Nanobody design against a PadR family transcriptional regulator

The target is a PadR family transcriptional regulator from a Candidatus Bathyarchaeota archaeon.

Target sequence: MSENTHSELRRRFVRSFLDLIVLRMLLDEPLWGYRIMSRMMEAYGIKVGPPVIYPLLESLESEGLLECNEIYEGKRKRKVYNTTPLGVEKIKQFADVLGEFSGSV

Starting nanobody, numbered sequentially along the chain: QVKLEESGGGLVQAGRSLRLSCAASEHTDSFQAMGWFRQAPGKERESVAVISIKTGGTSYADSVKGRFTISRDNAKKTLYLQMNSLKPEDTAVYYCAALPRDGFLSFSWGQGTQVTVSS

Here is the predicted structure of the unmutated complex.
């Protein structure tokens, strides 16, 4: 498999499971929207903008998979997200599904 | 690979406390996250508590919030779950889990320790 094909498949994988990738990222440490976007570029070479990220974070929070806390840096208020135990359950379920496919391939 | 071994389970009366330990084959700072799961008879395994290693931040399932505390001791390579005000509903096999720094979604699991809460 060429490096171009491998990179394309990797990016496609990440984009297809963006919710799970974000849950995994926010298990490592709490982050706010801008940091999540920069970490996506840094880790995966994927540009994800505010129109994609913020609705995703809202959806995951509404499902109880993320929790949101407000912190202050000086006078500025930031929404910081972290993955909940329910979010960890979803990550574990995803890992199980991937394991089924890896064994089938 | 990472080895995890739980201990500290047993039979306790409702309202009492129990502390679970999970011995890891590596220092806990080598992981990205660690957590406790539990599985009651006839039910699916559920996540109970999680700790982010980098920040020390914790999060809990609603059913245990305020009663259970996850913590770790890096030098002793040990993860803990302090379980206070135990209820019969907490009866389950408790599993320690760790997410390695190099693993994307490859959780490591212990064999589990039985906790039984009698009324």
């Amino acid at each position: 498999m060429s490096e171009n094909t491998h990179s394309e498949l990797r990016r496609r994988f990440v984009r297809s499971f963006l919710d799970l990738i974000v849950l995994r990222m926010l298990l490592d440490e709490p982050l706010w929207g801008y940091r999540i976007m920069s970490r996506m570029m840094e880790a995966y070479g994927i540009k994800v903008g505010p129109p994609v990220i913020y609705p995703l974070l809202e959806s995951l929070e509404s499902e109880g998979l993320l929790e949101c806390n407000e912190i202050y840096e000086g006078k500025r208020k930031r929404k910081v997200y972290n993955t909940t135990p329910l979010g960890v359950e979803k990550i574990k379920q995803f890992a199980d599904v991937l394991g089924e496919f890896s064994g089938s391939v | 690979q990472v080895k995890l071994e739980e201990s500290g389970g047993g039979l306790v009366q409702a309202g009492r406390s129990l502390r679970l330990s999970c011995a890891a084959s590596e220092h806990t700072d080598s992981f990205q996250a660690m957590g406790w799961f539990r599985q009651a008879p006839g039910k699916e395994r559920e996540s109970v508590a999680v700790i982010s290693i980098k920040t020390g931040g914790t999060s809990y399932a609603d059913s245990v919030k305020g009663r259970f505390t996850i913590s770790r001791d890096n030098a002793k390579k040990t993860l803990y779950l302090q379980m206070n005000s135990l209820k019969p509903e907490d009866t389950a096999v408790y599993y320690c889990a760790a997410l390695p720094r190099d693993g994307f979604l490859s959780f490591s699991w212990g064999q589990g320790t039985q906790v039984t809460v009698s009324s």

All structures and binding effects here are computed, not measured.

1. What does replacing the binder's Gln32 with Tyr, in CDR1, do? Result: The design is predicted to bind more weakly than the starting nanobody, which remains the reference. Neither has a reliable placement on the target, so contacts cannot explain the difference.

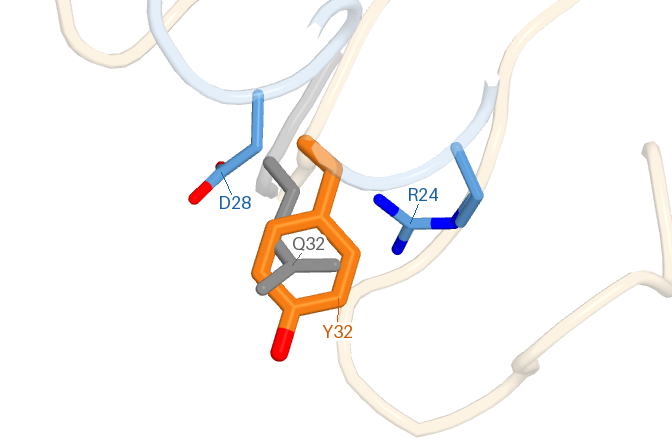
Gln32 to Tyr by target Arg24 and Asp28, with the old side chain gray, the new one orange and target residues blue. The close-ups each come from a single predicted structure, whose polar contacts are dashed; the text counts only contacts that most of the models share.

2. What about Gln32 to Trp? Result: This design is also predicted to bind more weakly. Its placement is just as uncertain, leaving no contacts to interpret.

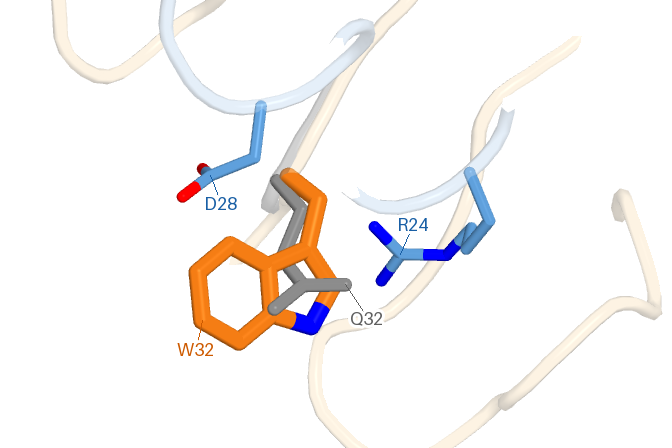
Gln32 to Trp by target Arg24 and Asp28.

3. How does Ser52 to Tyr, in CDR2, fare? Result: Predicted binding is tighter, and this design becomes the reference. A credible pose emerges, with the ring against target Leu27 and Asn82 and hydrogen bonds to Asn82 and the Thr83 backbone. Tyrosine's mix of flat surface and hydroxyl probably anchors the loop.

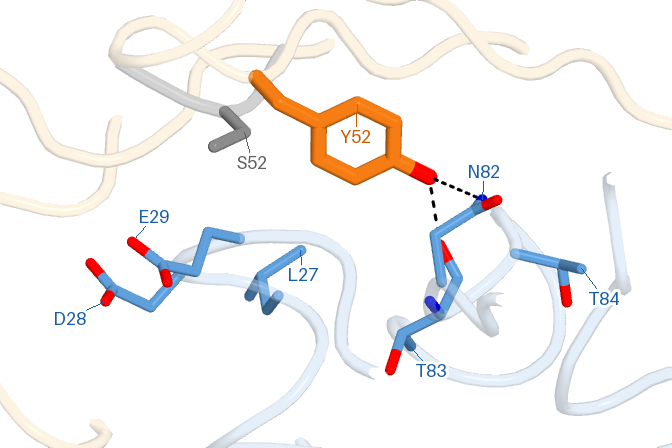
Ser52 to Tyr near target Leu27, Asn82 and Thr83.

4. What happens with Tyr52 to Pro plus Phe104 to Tyr, in CDR3? Result: The design is predicted to bind more weakly, and its pose becomes uncertain. Proline cannot make Tyr52's hydrogen bonds, while Phe104, which lies against target Ile21 and Arg24 in the reference, gains a polar group. Either could be responsible.

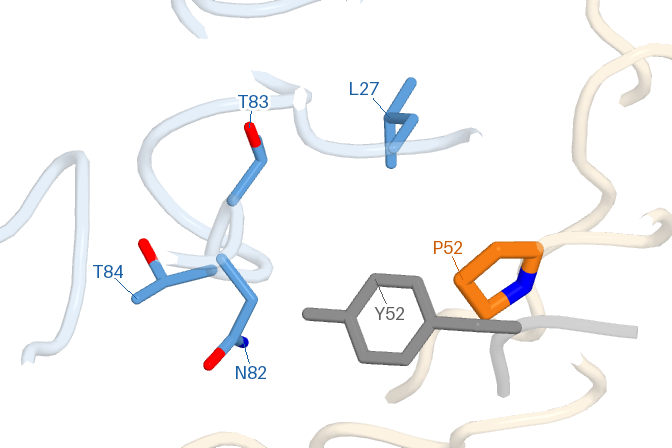
Tyr52 to Pro near target Leu27, Asn82 and Thr83.

5. What is the effect of Ser59 to Ala, in CDR2? Result: Weaker binding is predicted. Ser59 hydrogen-bonds to Glu67 on a target strand. Alanine lacks the hydroxyl and leaves the pose unresolved, suggesting that this bond helps position the binder.

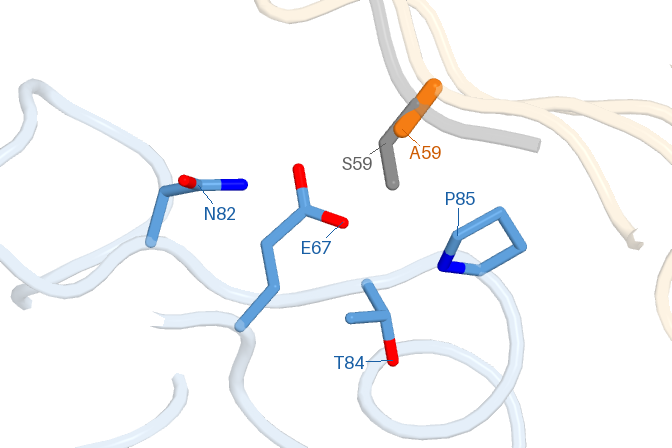
Ser59 to Ala near target Glu67.

6. How does Gly103 to Pro, in CDR3, compare? Result: The design is predicted to bind much more tightly and becomes the reference. Glycine only grazes target Arg24, whereas proline rests against it and probably stiffens the loop. Binder Gln32 gains contacts with target Arg24 and Leu27, and binder Ser47 bonds to the target's Pro85 backbone. Binder Phe104 leaves Ile21 and Arg24 for the target's Arg10 and Phe13.

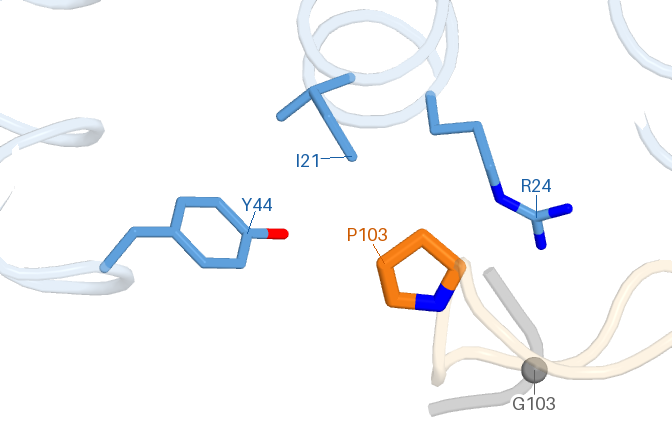
Gly103 to Pro near target Ile21, Arg24 and Tyr44, with the old binder laid onto the new pose.

7. What follows from Val50 to Trp, in CDR2? Result: Predicted binding is much weaker. Valine sits against Pro85 and Val88 on a target helix. With tryptophan no dependable pose remains, probably because the large ring does not fit.

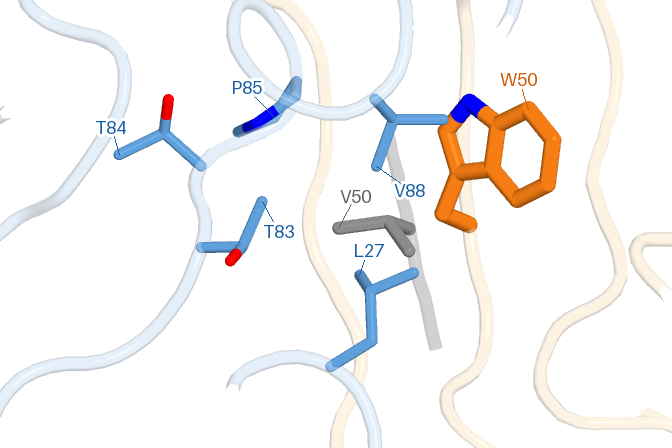
Val50 to Trp near target Pro85 and Val88.

8. What do Leu99 to Tyr and Phe104 to Tyr, both in CDR3, do? Result: The design is predicted to bind much more weakly, with no clear placement. In the reference, Leu99 brushes target Arg24, Leu27 and Val88, and Phe104 meets Arg10 and Phe13. Added bulk or polarity may be to blame, but the replacements cannot be separated.

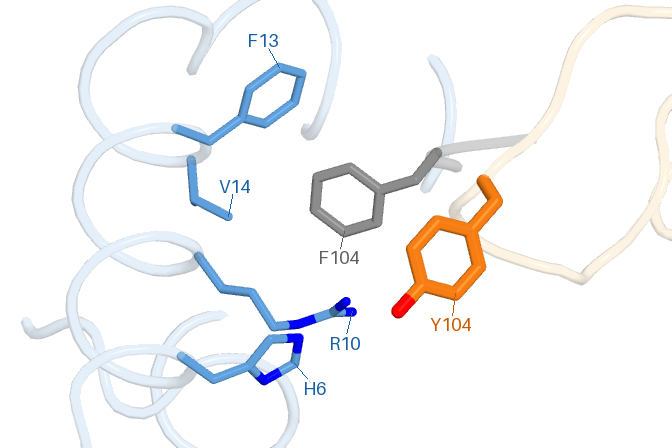
Phe104 to Tyr near target Arg10 and Phe13, with the variant laid onto the earlier pose.

9. How do Pro103 to Ile and Phe107 to Ile, both in CDR3, fare? Result: They are predicted to weaken binding. Ile103 keeps target Arg24 and adds Ile21 and Tyr44. However, where Phe107 covers target Val88, Ile91, Lys92 and Ala95, Ile107 only skims Ile91 and Ala95. Binder Arg45 also nears the like-charged target Lys92, and binder Gln32 loses its bond to target Asp28. These costs may outweigh the new contacts.

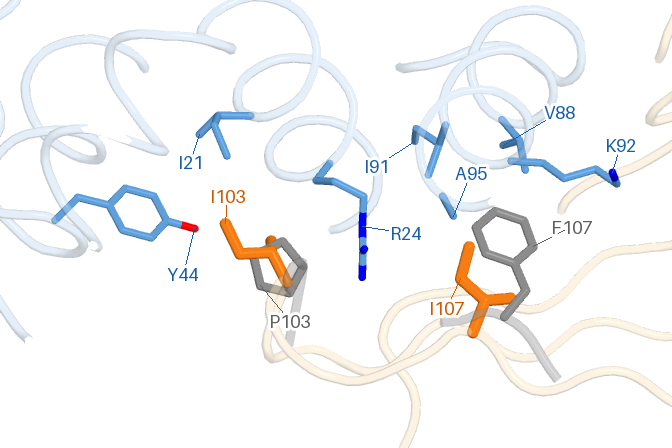
Pro103 to Ile and Phe107 to Ile near target Ile21, Arg24, Tyr44, Val88, Ile91, Lys92 and Ala95.

10. What about Gln32 to Leu with Ser106 to Pro, in CDR3? Result: This design is predicted to bind more tightly and is the new reference. Leucine trades glutamine's hydrogen bonds to target Arg24 and Asp28 for nonpolar contact with both, while keeping Leu27. Binder Lys54 and Arg101 gain salt bridges to Asp28. Position 106 makes no lasting target contact before or after, so proline may act through loop shape, though neither replacement is isolated.

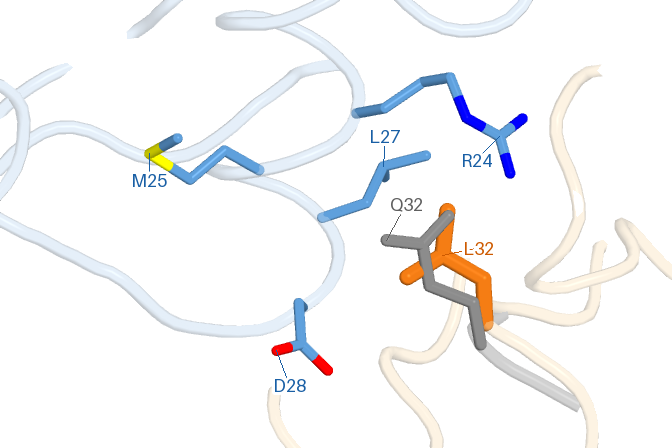
Gln32 to Leu near target Arg24, Leu27 and Asp28.

11. What comes of Ser59 to Leu with Leu99 to Ile? Result: Much weaker binding is predicted, and the pose is ill defined. Leu59 cannot make serine's hydrogen bond to target Glu67, while position 99, against target Val88 in the reference, changes only in branching. Design 5 makes the lost hydroxyl the likelier cause.

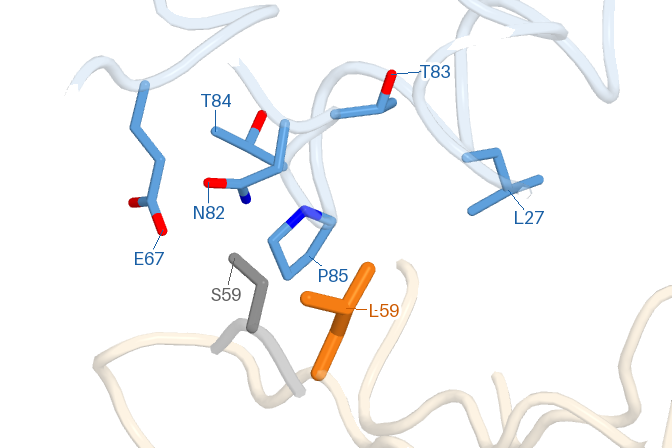
Ser59 to Leu near target Glu67 and Pro85.

12. What does Arg101 to Gln, in CDR3, change? Result: The design is predicted to bind much more weakly. The residue's backbone still hydrogen-bonds to target Arg24, but neutral glutamine loses the salt bridge to Asp28. Binder Leu32 and Leu99 also lose contact with target Arg24 and Val88, respectively. The charge pair probably steadies this whole area.

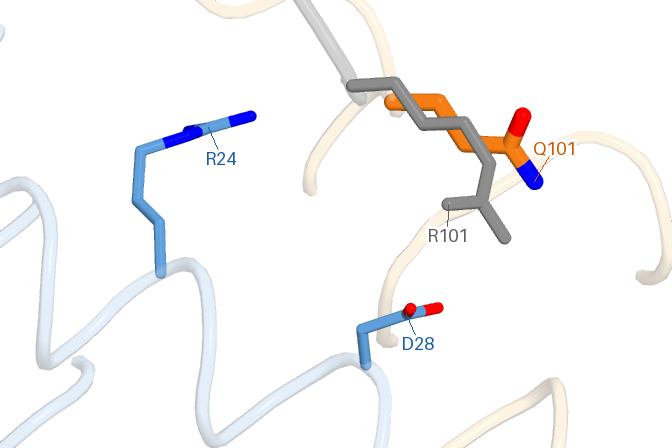
Arg101 to Gln near target Arg24 and Asp28.

13. How does Lys54 to Asp, in CDR2, fare with Leu99 to Phe? Result: Predicted binding weakens greatly, and no trustworthy pose is found. Lys54 forms salt bridges with target Asp28 and Glu29, despite nearby Arg39, and aspartate would repel those acids. Phe99 may also crowd target Val88.

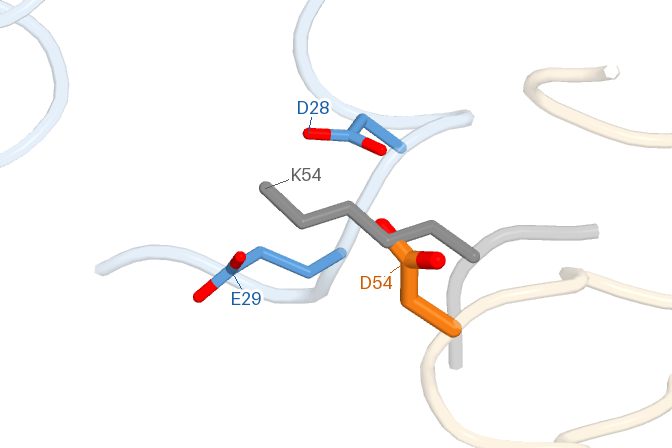
Lys54 to Asp near target Asp28 and Glu29.

14. What happens with Leu32 to Asp and Ser59 to Asn? Result: The pair is predicted to bind much more weakly, with an uncertain pose. Aspartate brings negative charge where leucine touches target Arg24, Leu27 and the acidic Asp28. Asparagine may not reproduce serine's bond to target Glu67. Both explanations are plausible.

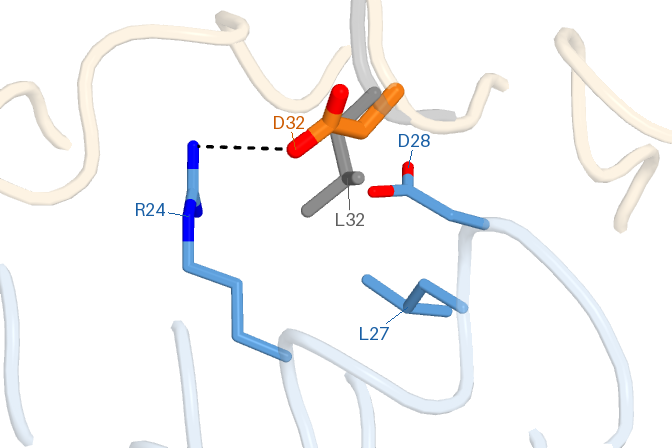
Leu32 to Asp near target Arg24, Leu27 and Asp28.

15. What do Tyr52 to Ser and Leu99 to Ile do together? Result: The design is predicted to bind more tightly and takes over as the reference. Ser52 gives up tyrosine's contacts with target Asn82 and Thr83 and hydrogen-bonds to the backbone of Leu27 and Asp28. Ile99 keeps target Val88 and adds Leu27, which binder Val50 now reaches too. Serine is the starting residue, so the preference seen in design 3 may depend on the surrounding residues.

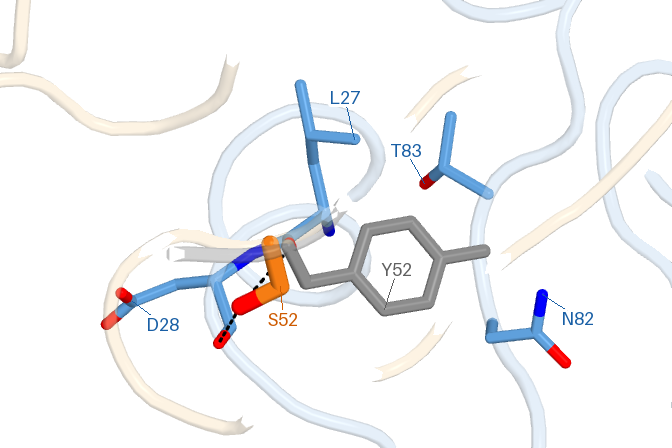
Tyr52 to Ser near target Leu27, Asp28, Asn82 and Thr83.

16. How do Leu32 to Ile and Ser59 to Thr compare? Result: Binding is predicted to be weaker. Ile32 touches the same target residues as leucine, and Thr59 keeps the bond to target Glu67 while adding Thr84 and Pro85. However, binder Val50 loses target Leu27, and binder Lys65 loses its salt bridge to Glu67. The new branching may nudge the binder out of position.

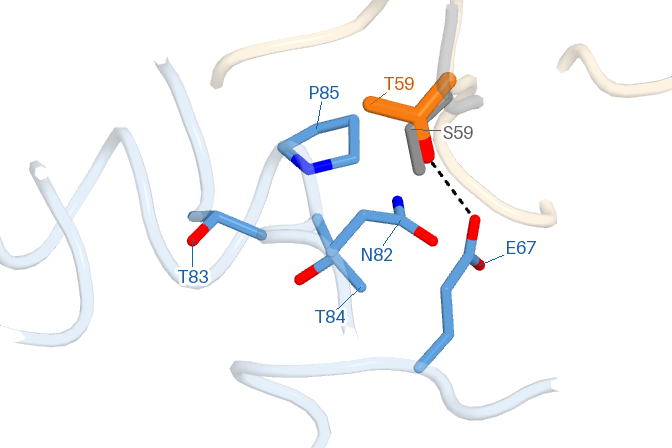
Ser59 to Thr near target Glu67, Thr84 and Pro85.

17. What follows from Val50 to Gln with Phe107 to Ile? Result: The design is predicted to bind much more weakly and has no convincing pose. Val50 meets target Leu27, Pro85 and Val88, a nonpolar patch that probably suits glutamine poorly. Isoleucine may also cover less of the target helix than Phe107, as in design 9.

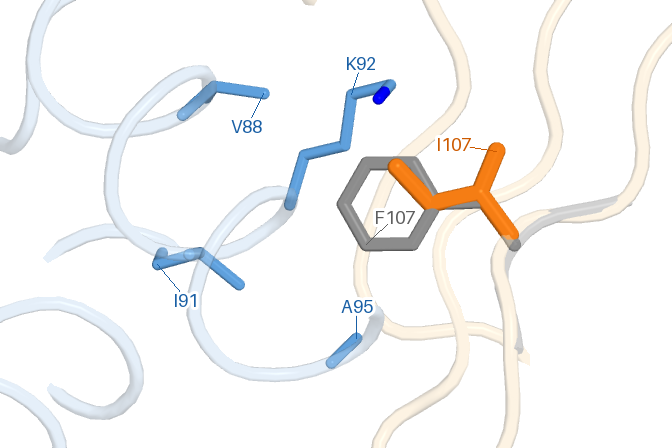
Phe107 to Ile near target Val88, Ile91, Lys92 and Ala95, with the variant laid onto the earlier pose.

18. What does Phe107 to Gln do alone? Result: Predicted binding is much weaker. Glutamine keeps target Lys92 and Ala95 but loses Val88 and Ile91, and binder Ile99 and Lys65 lose contacts as well. This helix face appears to need a broad hydrophobic side chain.

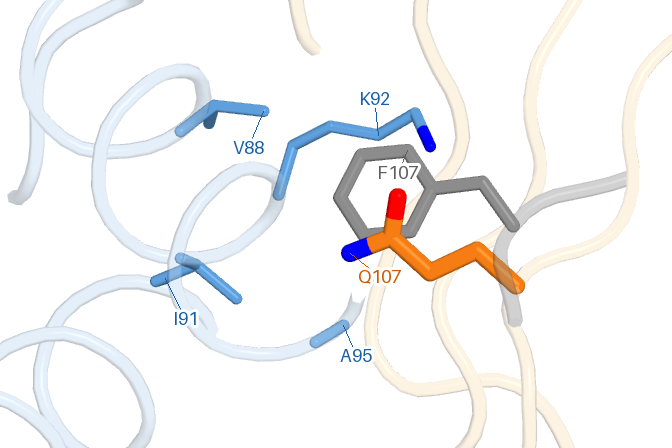
Phe107 to Gln near target Val88, Ile91, Lys92 and Ala95.

19. What is the effect of Ala33 to Val, in CDR1? Result: The design is predicted to bind more weakly. Both residues touch target Leu27, but with valine, binder Val50 and Ile99 lose that contact, and Val50 also loses target Pro85. The extra bulk probably holds these neighbors away.

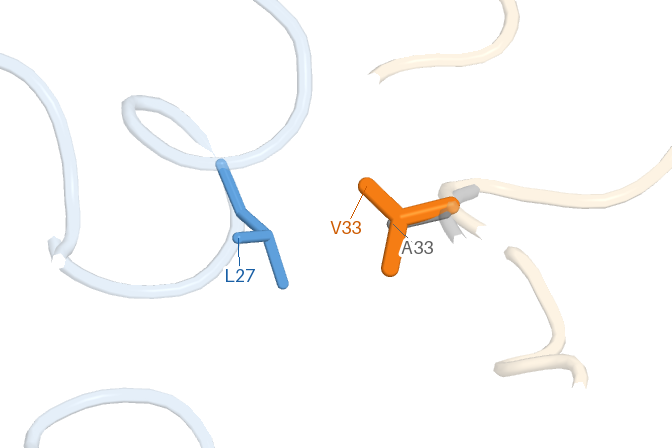
Ala33 to Val near target Leu27.

Design 15 is the best overall. It carries Gln32 to Leu, Leu99 to Ile, Gly103 to Pro and Ser106 to Pro, has a confidently modelled interface, and is predicted to bind much more tightly than the start.

Final sequence: QVKLEESGGGLVQAGRSLRLSCAASEHTDSFLAMGWFRQAPGKERESVAVISIKTGGTSYADSVKGRFTISRDNAKKTLYLQMNSLKPEDTAVYYCAAIPRDPFLPFSWGQGTQVTVSS

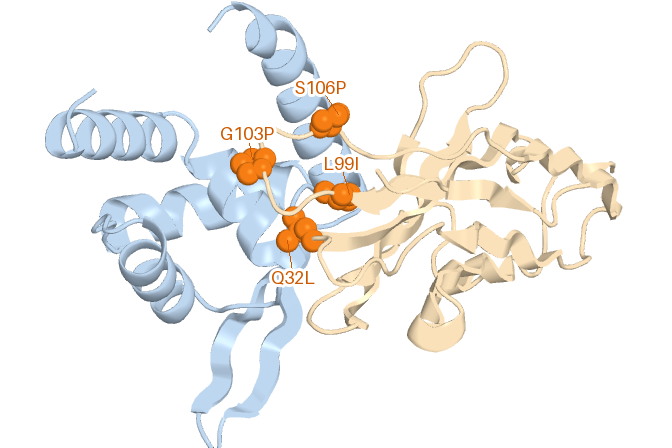
The final complex, with the target pale blue, the binder pale orange and side chains that differ from the start as orange spheres.

The predictions favor a binder that covers the target's nonpolar Leu27, Pro85 and Val88 with small or medium aliphatic side chains: Leu32, Ala33, Val50 and Ile99. They favor aromatic rings on the target's helices, with binder Phe107 across Val88, Ile91, Lys92 and Ala95, and binder Phe104 against Phe13 and Leu98, although position 104 is never varied alone. Target Arg24 is best met by binder Pro103 and by backbone hydrogen bonds from CDR3.

For the target's acidic residues, the predictions favor positive charges and a small hydroxyl: Arg101 for Asp28, Lys54 for Glu29, and Ser59 and Lys65 for Glu67. In the final setting, binder Ser52 adds hydrogen bonds to the target's backbone. The predictions argue against extra bulk at binder positions 33 and 50, a smaller or polar residue at 107, and loss of the charge at 101 or the hydroxyl at 59. Less certainly, since the evidence comes from paired replacements, they also disfavor aromatics at 99 and acids facing target Asp28.